Interviewer: The target is the glycine cleavage system H protein of Phenylobacterium zucineum: MRFTKDHEWVALDGDVATIGITAHAAEQLGDVVFVEVPEVGRQVKAGDAFAVVESVKAASDVYAPVTGEVVEANEALSGAPETVNAEPEAGGWFAKVRVADPAELDGLMDKAAYDAFVANS

The starting binder is a nanobody: QVQLQESGGGLVQAGGSLRLSCAGSGRDSIFLIMAWFRQAPGKEREFVSSIQMDSGRTVYRDSVKGRFTIARDNAANAVYLQMNSLKPEDTAVYYCAAQVEGRSLAYWGQGTQVTVSS

Here is the predicted structure of the unmutated complex.
């Protein structure tokens, strides 16, 4: 699992990356009330805002950590946005992207680097 | 195509009341969650209240609890926001939003202005 400075996680299986927000991000947001996931078929570039999380405290953009095509989106979050709080790094995933350039993952943090990043923030 | 239409905004003195309405259109659409957000000039949009259309479960921003009440009308695909004890800091454009079954993006209305004068 890889991590961004914007608190996204990425889990790669073959050429398909599953993407969500970290447990740290979900805790900082508070109760999630809306989630907008990207549409299947959308082309995204690393750094694009491609999902939105609305909480009782704030709205937060979710940025694509990789470049590619959205091949699956977690539409269950539309009716059960609290899943993001309950299972942020499991059932609370947002989208799956078929990765165009696997070299982009080399720039992402591993777990130890992410934990250090969060501790020093 | 789903559309949301807000109404009921206006000018009111502090301590007064307003009732906002939002009607959702869209034959055969199943509305899952309907909500109110607001945006004051120079500020980011913020959550006000939501209601699950099936269960009736409500959520409120802390600063409006006890003053605002969200209610639903499933037959009309509509929600209402009763705003009591209004304060100048409640001044904003109020947006209706909805999550619809089978759709990735939320739908947003055009907004209705609420102005609370002191």
């Amino acid at each position: 699992m890889r991590f961004t400075k914007d608190h996204e996680w990425v889990a790669l299986d073959g050429d398909v990356a599953t993407i969500g927000i970290t447990a740290h991000a979900a805790e900082q947001l508070g109760d999630v009330v809306f989630v907008e996931v990207p549409e299947v078929g959308r082309q995204v570039k690393a750094g694009d805002a491609f999902a939105v999380v609305e909480s009782v405290k704030a709205a937060s953009d979710v940025y694509a950590p990789v470049t590619g095509e959205v091949v699956e989106a977690n539409e269950a979050l539309s009716g059960a946005p609290e899943t993001v709080n309950a299972e942020p790094e499991a059932g609370g995933w947002f989208a799956k992207v078929r990765v165009a350039d696997p070299a982009e993952l080399d720039g992402l943090m591993d777990k130890a680097a992410y934990d250090a990043f969060v501790a020093n923030s | 195509q789903v559309q949301l239409q807000e109404s009921g905004g206006g000018l009111v003195q502090a301590g007064g009341s307003l009732r906002l309405s939002c009607a959702g259109s869209g034959r055969d659409s199943i509305f899952l969650i309907m909500a109110w957000f607001r945006q004051a000039p120079g500020k980011e949009r913020e959550f006000v209240s939501s209601i699950q259309m099936d269960s009736g479960r409500t959520v409120y921003r802390d600063s409006v609890k006890g003053r605002f009440t969200i209610a639903r009308d499933n037959a009309a695909n509509a929600v209402y926001l009763q705003m009591n004890s209004l304060k100048p800091e409640d001044t904003a454009v109020y947006y209706c939003a909805a999550q619809v079954e089978g759709r990735s993006l939320a739908y947003w209305g055009q907004g209705t202005q609420v102005t609370v004068s002191s």

Where do they meet?

Designer: Every structure and binding outcome here is a computed prediction, with no assay behind it. Numbering runs sequentially along each chain, not by an antibody scheme. The site includes the target's strand from V33 to E36, the loop after it, E54 to V56, and a helical patch around S78, G79 and P81.

Binder residues I33, A35, F37, A97 and Q99 gather around target F34. The binder's CDR3 loop runs along target V35 to V37, its L32 rests on the helical patch, and its framework R45 forms a salt bridge with target E54.

Interviewer: Each candidate is compared with the parent, the best design so far. What does S104G in CDR3 do?

Designer: Predicted binding is stronger, so this becomes the parent. Glycine gives up serine's packing against target V37 but keeps the hydrogen bond between their backbones. Binder L105 shifts from target E36 to E39, and binder A106 gains contact with target F34. A more flexible backbone may let the loop settle better.

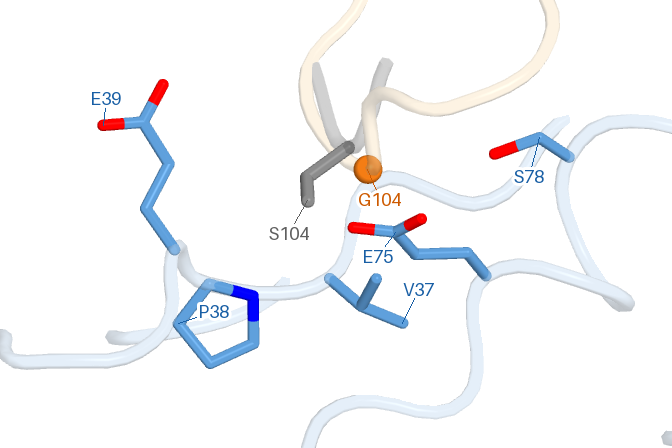
S104G near target V37, P38 and E39, with the old side chain gray, the new one orange and target residues blue. Dashes in these pictures mark polar contacts in a single prediction; only those that persist from model to model count as bonds in the text.

Interviewer: And A106K, two positions along?

Designer: That candidate is expected to be a much weaker binder. The parent's alanine touches target F34 and E36, and its backbone hydrogen-bonds to E36. With lysine, no reliable binding arrangement emerges. A positive charge looks attractive beside a glutamate, but there is probably no room for so long a side chain.

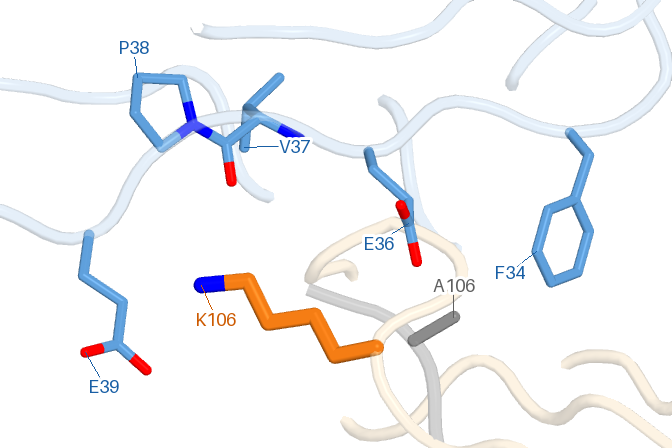
A106K overlaid on the parent's pose, beside target F34 and E36.

Interviewer: What about lysine in place of the new glycine, G104K?

Designer: Predicted binding is much weaker. Glycine holds target V37 through its backbone, whereas the lysine candidate has no dependable placement on the target. The contacts don't reveal why. Evidently a positive charge near this acidic loop is not enough by itself.

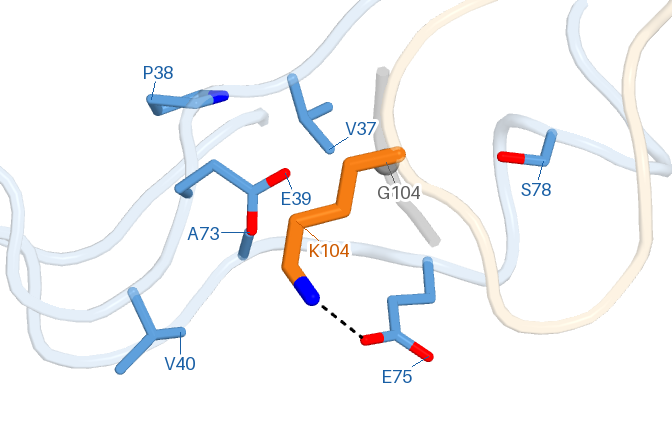
G104K with target V37, P38, E39 and E75.

Interviewer: How does A97P, at the base of CDR3, compare?

Designer: It gives weaker predicted binding. Proline lies against target F34 as alanine does, but the hydrogen bond from binder W108 to target E36 disappears. Proline restricts the backbone and cannot donate a backbone hydrogen bond, so it may disturb the foot of the loop.

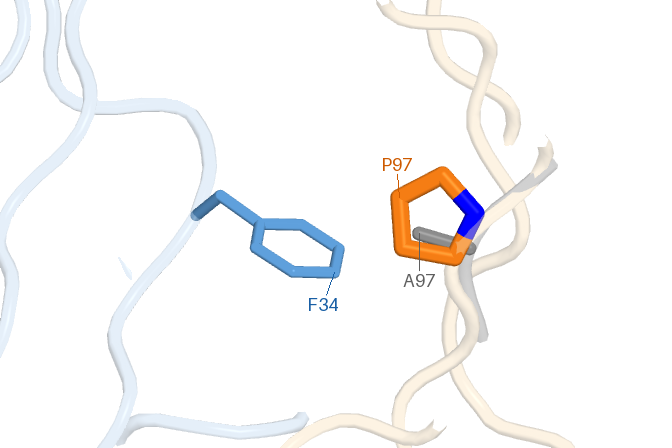
A97P next to target F34.

Interviewer: What happens with Q99D, also in CDR3?

Designer: We expect a much weaker binder. Glutamine lies against target F34 and S78 and hydrogen-bonds to the backbone of V35, while aspartate leaves the complex without a credible model. It is shorter, has no side-chain hydrogen bond donor and brings negative charge to an acidic surface, any of which could matter.

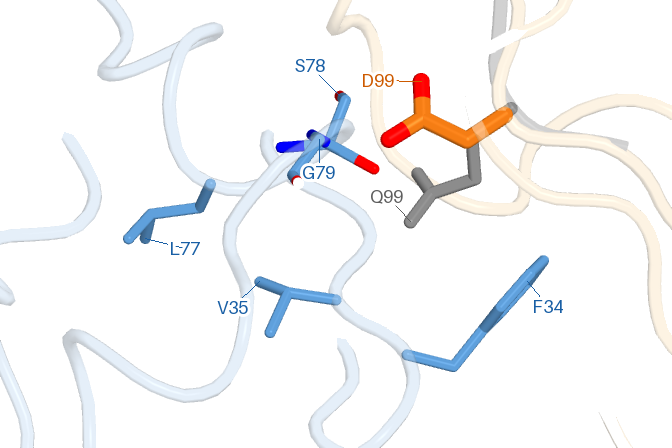
Q99D overlaid on the parent's pose, near target F34, V35 and S78.

Interviewer: Take L32I/G104D, with one substitution in CDR1 and one in CDR3.

Designer: For that pair, predicted binding is much weaker. In the parent, L32 covers target S78 and G79, and G104 bonds to the V37 backbone. The candidate's position is too uncertain to read contacts from. Isoleucine's branching could fit poorly, or nearby glutamates could repel the aspartate, but the two effects cannot be separated.

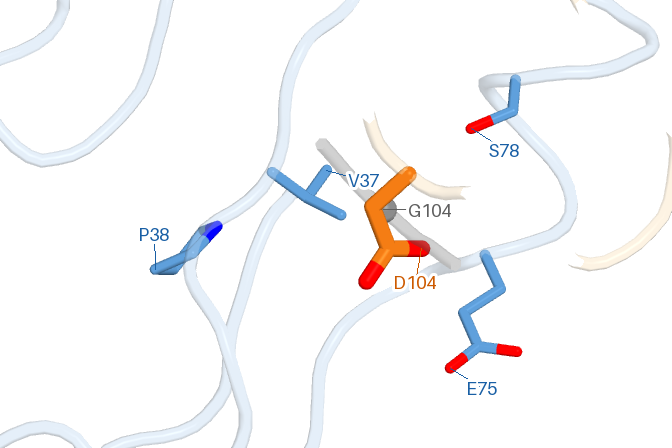
The G104D substitution of the pair, with target V37, P38, E75 and S78.

Interviewer: And A97V/L105S, both in CDR3?

Designer: This candidate is expected to be a much weaker binder, with no trustworthy bound structure. The parent's A97 meets target F34, and its L105 leans on target E39. Valine adds bulk by the aromatic ring while serine removes most of leucine's packing surface. Either or both could be responsible.

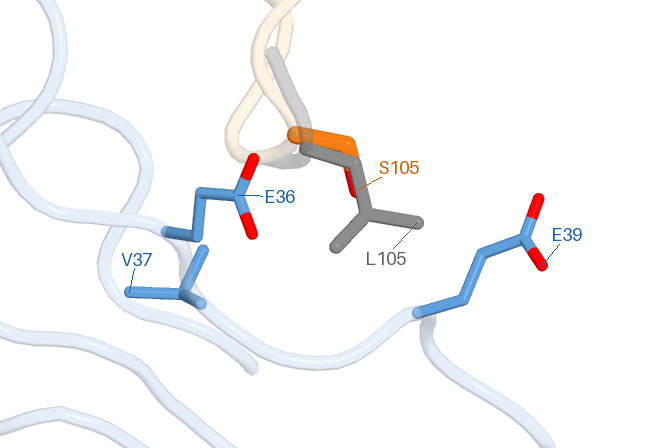
The L105S substitution of the pair, near target E36, V37 and E39.

Interviewer: What does A35V do in CDR1?

Designer: Predicted binding becomes much weaker. The binder's alanine sits directly against target F34, and with valine the two proteins no longer dock convincingly. Valine adds just two methyl groups, which suggests that the pocket around that ring has very little spare space.

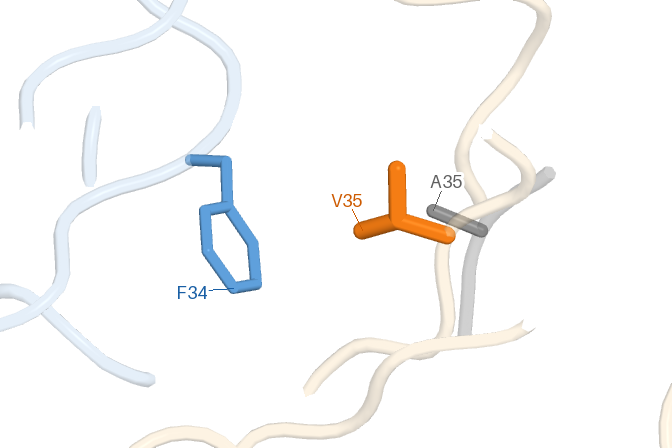
A35V beside target F34.

Interviewer: How about an aromatic residue, A97F?

Designer: The prediction is for a much weaker binder. Alanine's contact with target F34 gives way to a complex with no settled geometry. Two phenylalanines can stack well, but this one would probably crowd the space the target's ring needs. Alanine seems to suit position 97 by being small and leaving the backbone undisturbed.

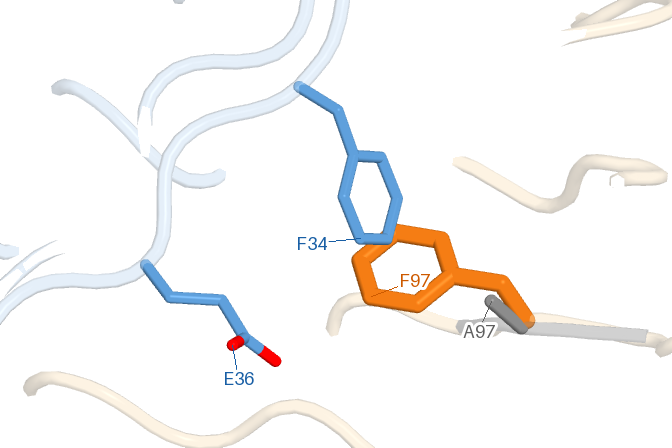
A97F overlaid on the parent's pose, with target F34 and E36.

Interviewer: What comes of R103T in CDR3?

Designer: Predicted binding is weaker. In the current parent, R103 forms a salt bridge with target E39 and a backbone hydrogen bond to target S78. Threonine keeps the backbone bond but loses the bridge, and binder W108 loses its bond to target E36. A short, neutral side chain apparently cannot replace the charge pair.

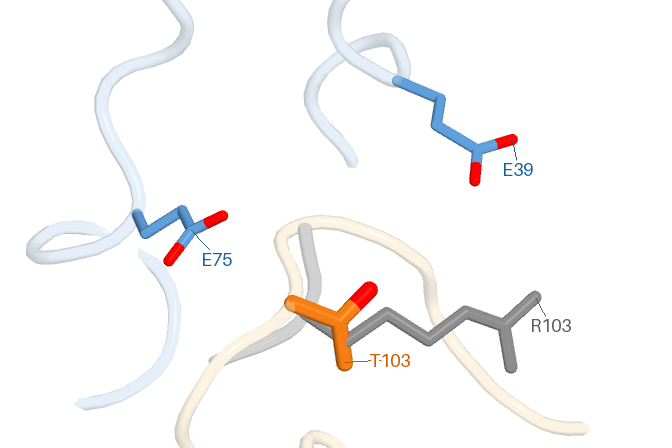
R103T with target E39 and E75.

Interviewer: And leucine there, R103L?

Designer: It too is expected to be a weaker binder. The backbone bond to target S78 survives, but the E39 salt bridge goes, along with binder L105's contact with E39 and binder W108's bond to target E36. A polar and a hydrophobic replacement both fall short, which points to arginine's charge and reach.

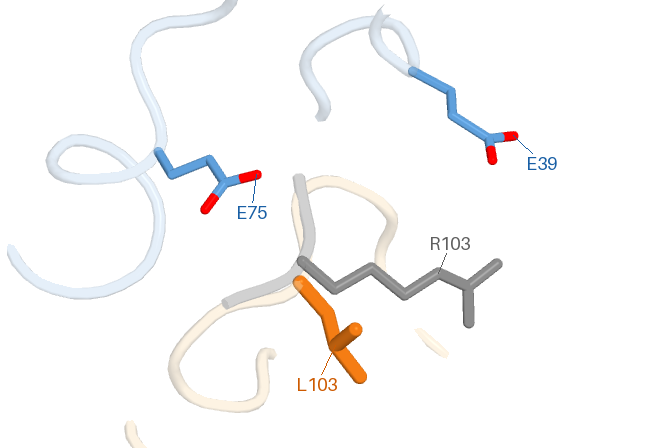
R103L with target E39 and E75.

Interviewer: What does A106L give?

Designer: Much weaker predicted binding. Alanine fits against target F34 and E36, but with leucine no clear binding mode is found. Leucine and lysine differ in charge and share this result, so size is the likelier problem at binder position 106.

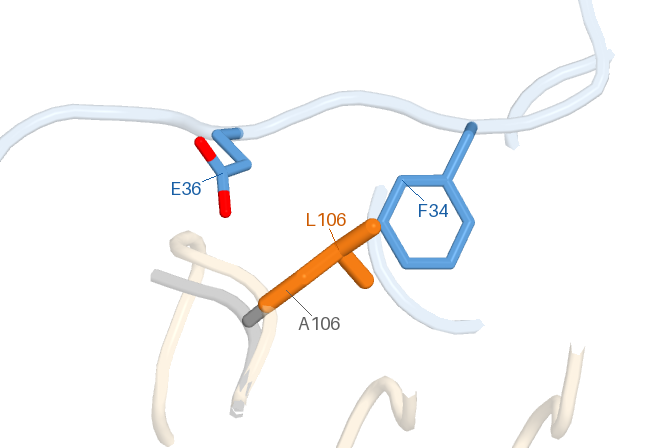
A106L overlaid on the parent's pose, near target F34 and E36.

Interviewer: What about L32V on its own?

Designer: Here predicted binding is much weaker. Leucine reaches target S78 and G79, while the valine candidate cannot be placed with confidence. Valine is shorter and branches next to the backbone, so it may not lie as well on the helical patch. Isoleucine in the earlier pair shares that branching, though its own effect remains unknown.

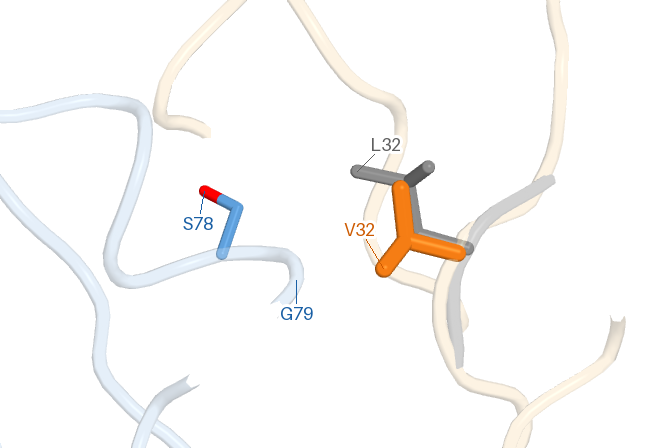
L32V overlaid on the parent's pose, by target S78 and G79.

Interviewer: And its neighbour, with I33F?

Designer: That is expected to be a much weaker binder. The parent's isoleucine touches target F34, G79 and P81, bridging the strand and the helical patch. Phenylalanine yields no convincing complex, perhaps because a broad, rigid ring cannot fit between them.

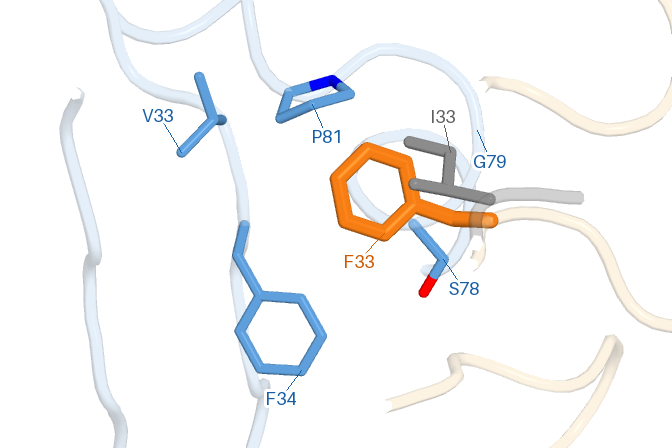
I33F among target F34, G79 and P81.

Interviewer: Back in CDR3, what does Q99R do?

Designer: Predicted binding is stronger, and this candidate is the new parent. Arginine keeps glutamine's packing on target F34 and S78 and its bond to the V35 backbone, then adds a hydrogen bond to S78. Binder L105 moves from target E39 back to E36. Binder W108 loses its bond to E36, so that bond appears dispensable. Set against aspartate, the result suggests a place for a long hydrogen bond donor, perhaps helped by positive charge.

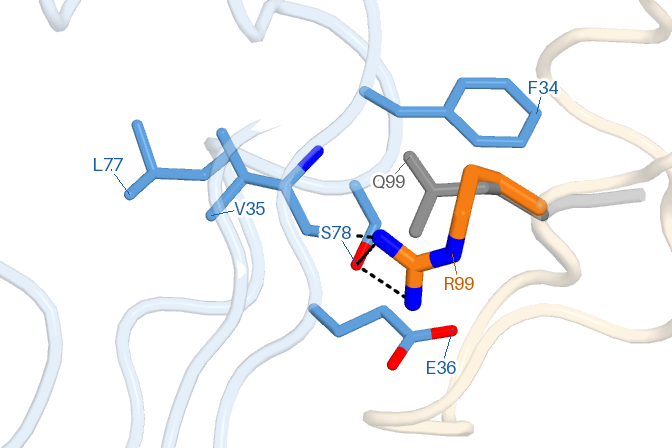
Q99R with target F34, V35, E36 and S78.

Interviewer: What about Q52H/G104R, in CDR2 and CDR3?

Designer: The candidate is expected to be a much stronger binder, and both substitutions are kept. H52 hydrogen-bonds to target E82, as Q52 does in the parent. Where glycine offers just a backbone bond, R104 forms a salt bridge with target E36, bonds to the V37 backbone and lies along V37, P38 and E39. Binder R57 gains contact with target E82, while binder R99 loses its bond to S78 and binder A106 its bond to E36.

R104's new contacts make an appealing explanation, but neither substitution appears alone, so neither can take the credit. The contrast with lysine might reflect arginine's broader hydrogen-bonding group, or the presence of R99 and H52.

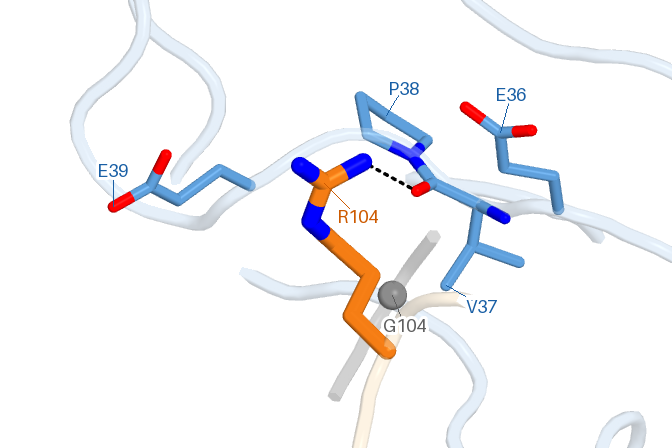
The G104R substitution of the pair, against target E36, V37, P38 and E39.

Interviewer: Which design is best overall?

Designer: The one carrying Q52H/Q99R/S104R relative to the start. Its predicted binding is much stronger than the starting nanobody's, and its interface is modelled with confidence.

Its sequence is: QVQLQESGGGLVQAGGSLRLSCAGSGRDSIFLIMAWFRQAPGKEREFVSSIHMDSGRTVYRDSVKGRFTIARDNAANAVYLQMNSLKPEDTAVYYCAARVEGRRLAYWGQGTQVTVSS

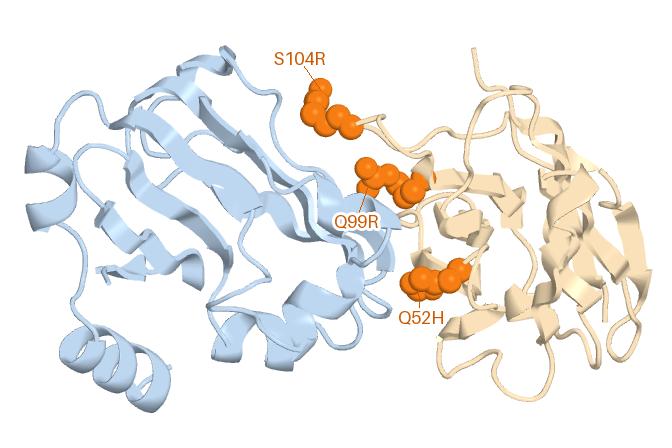
The whole final complex, with the target pale blue, the binder pale orange and side chains that differ from the start as orange spheres.

Interviewer: So what does this target want from a binder?

Designer: The predictions favor a close-fitting pocket around target F34, with small alanines at binder positions 35, 97 and 106, alongside I33 and F37. They favor leucine at binder position 32 against the helical patch, and a long donor such as arginine at 99 to reach the target's V35 backbone.

Around that core, the favored design meets the target's glutamates with polar and positive groups: R45 at E54, H52 and R57 at E82, and R104 at E36, the last supported only in combination with H52. Arginine is also preferred at binder position 103.

The predictions argue against extra bulk around target F34, proline at binder position 97, shortening L32 and aspartate at 99. Nor do they reward positive charge everywhere, as the lysines at 104 and 106 show. A charged side chain seems to help only where it has both the room and the geometry to reach a partner.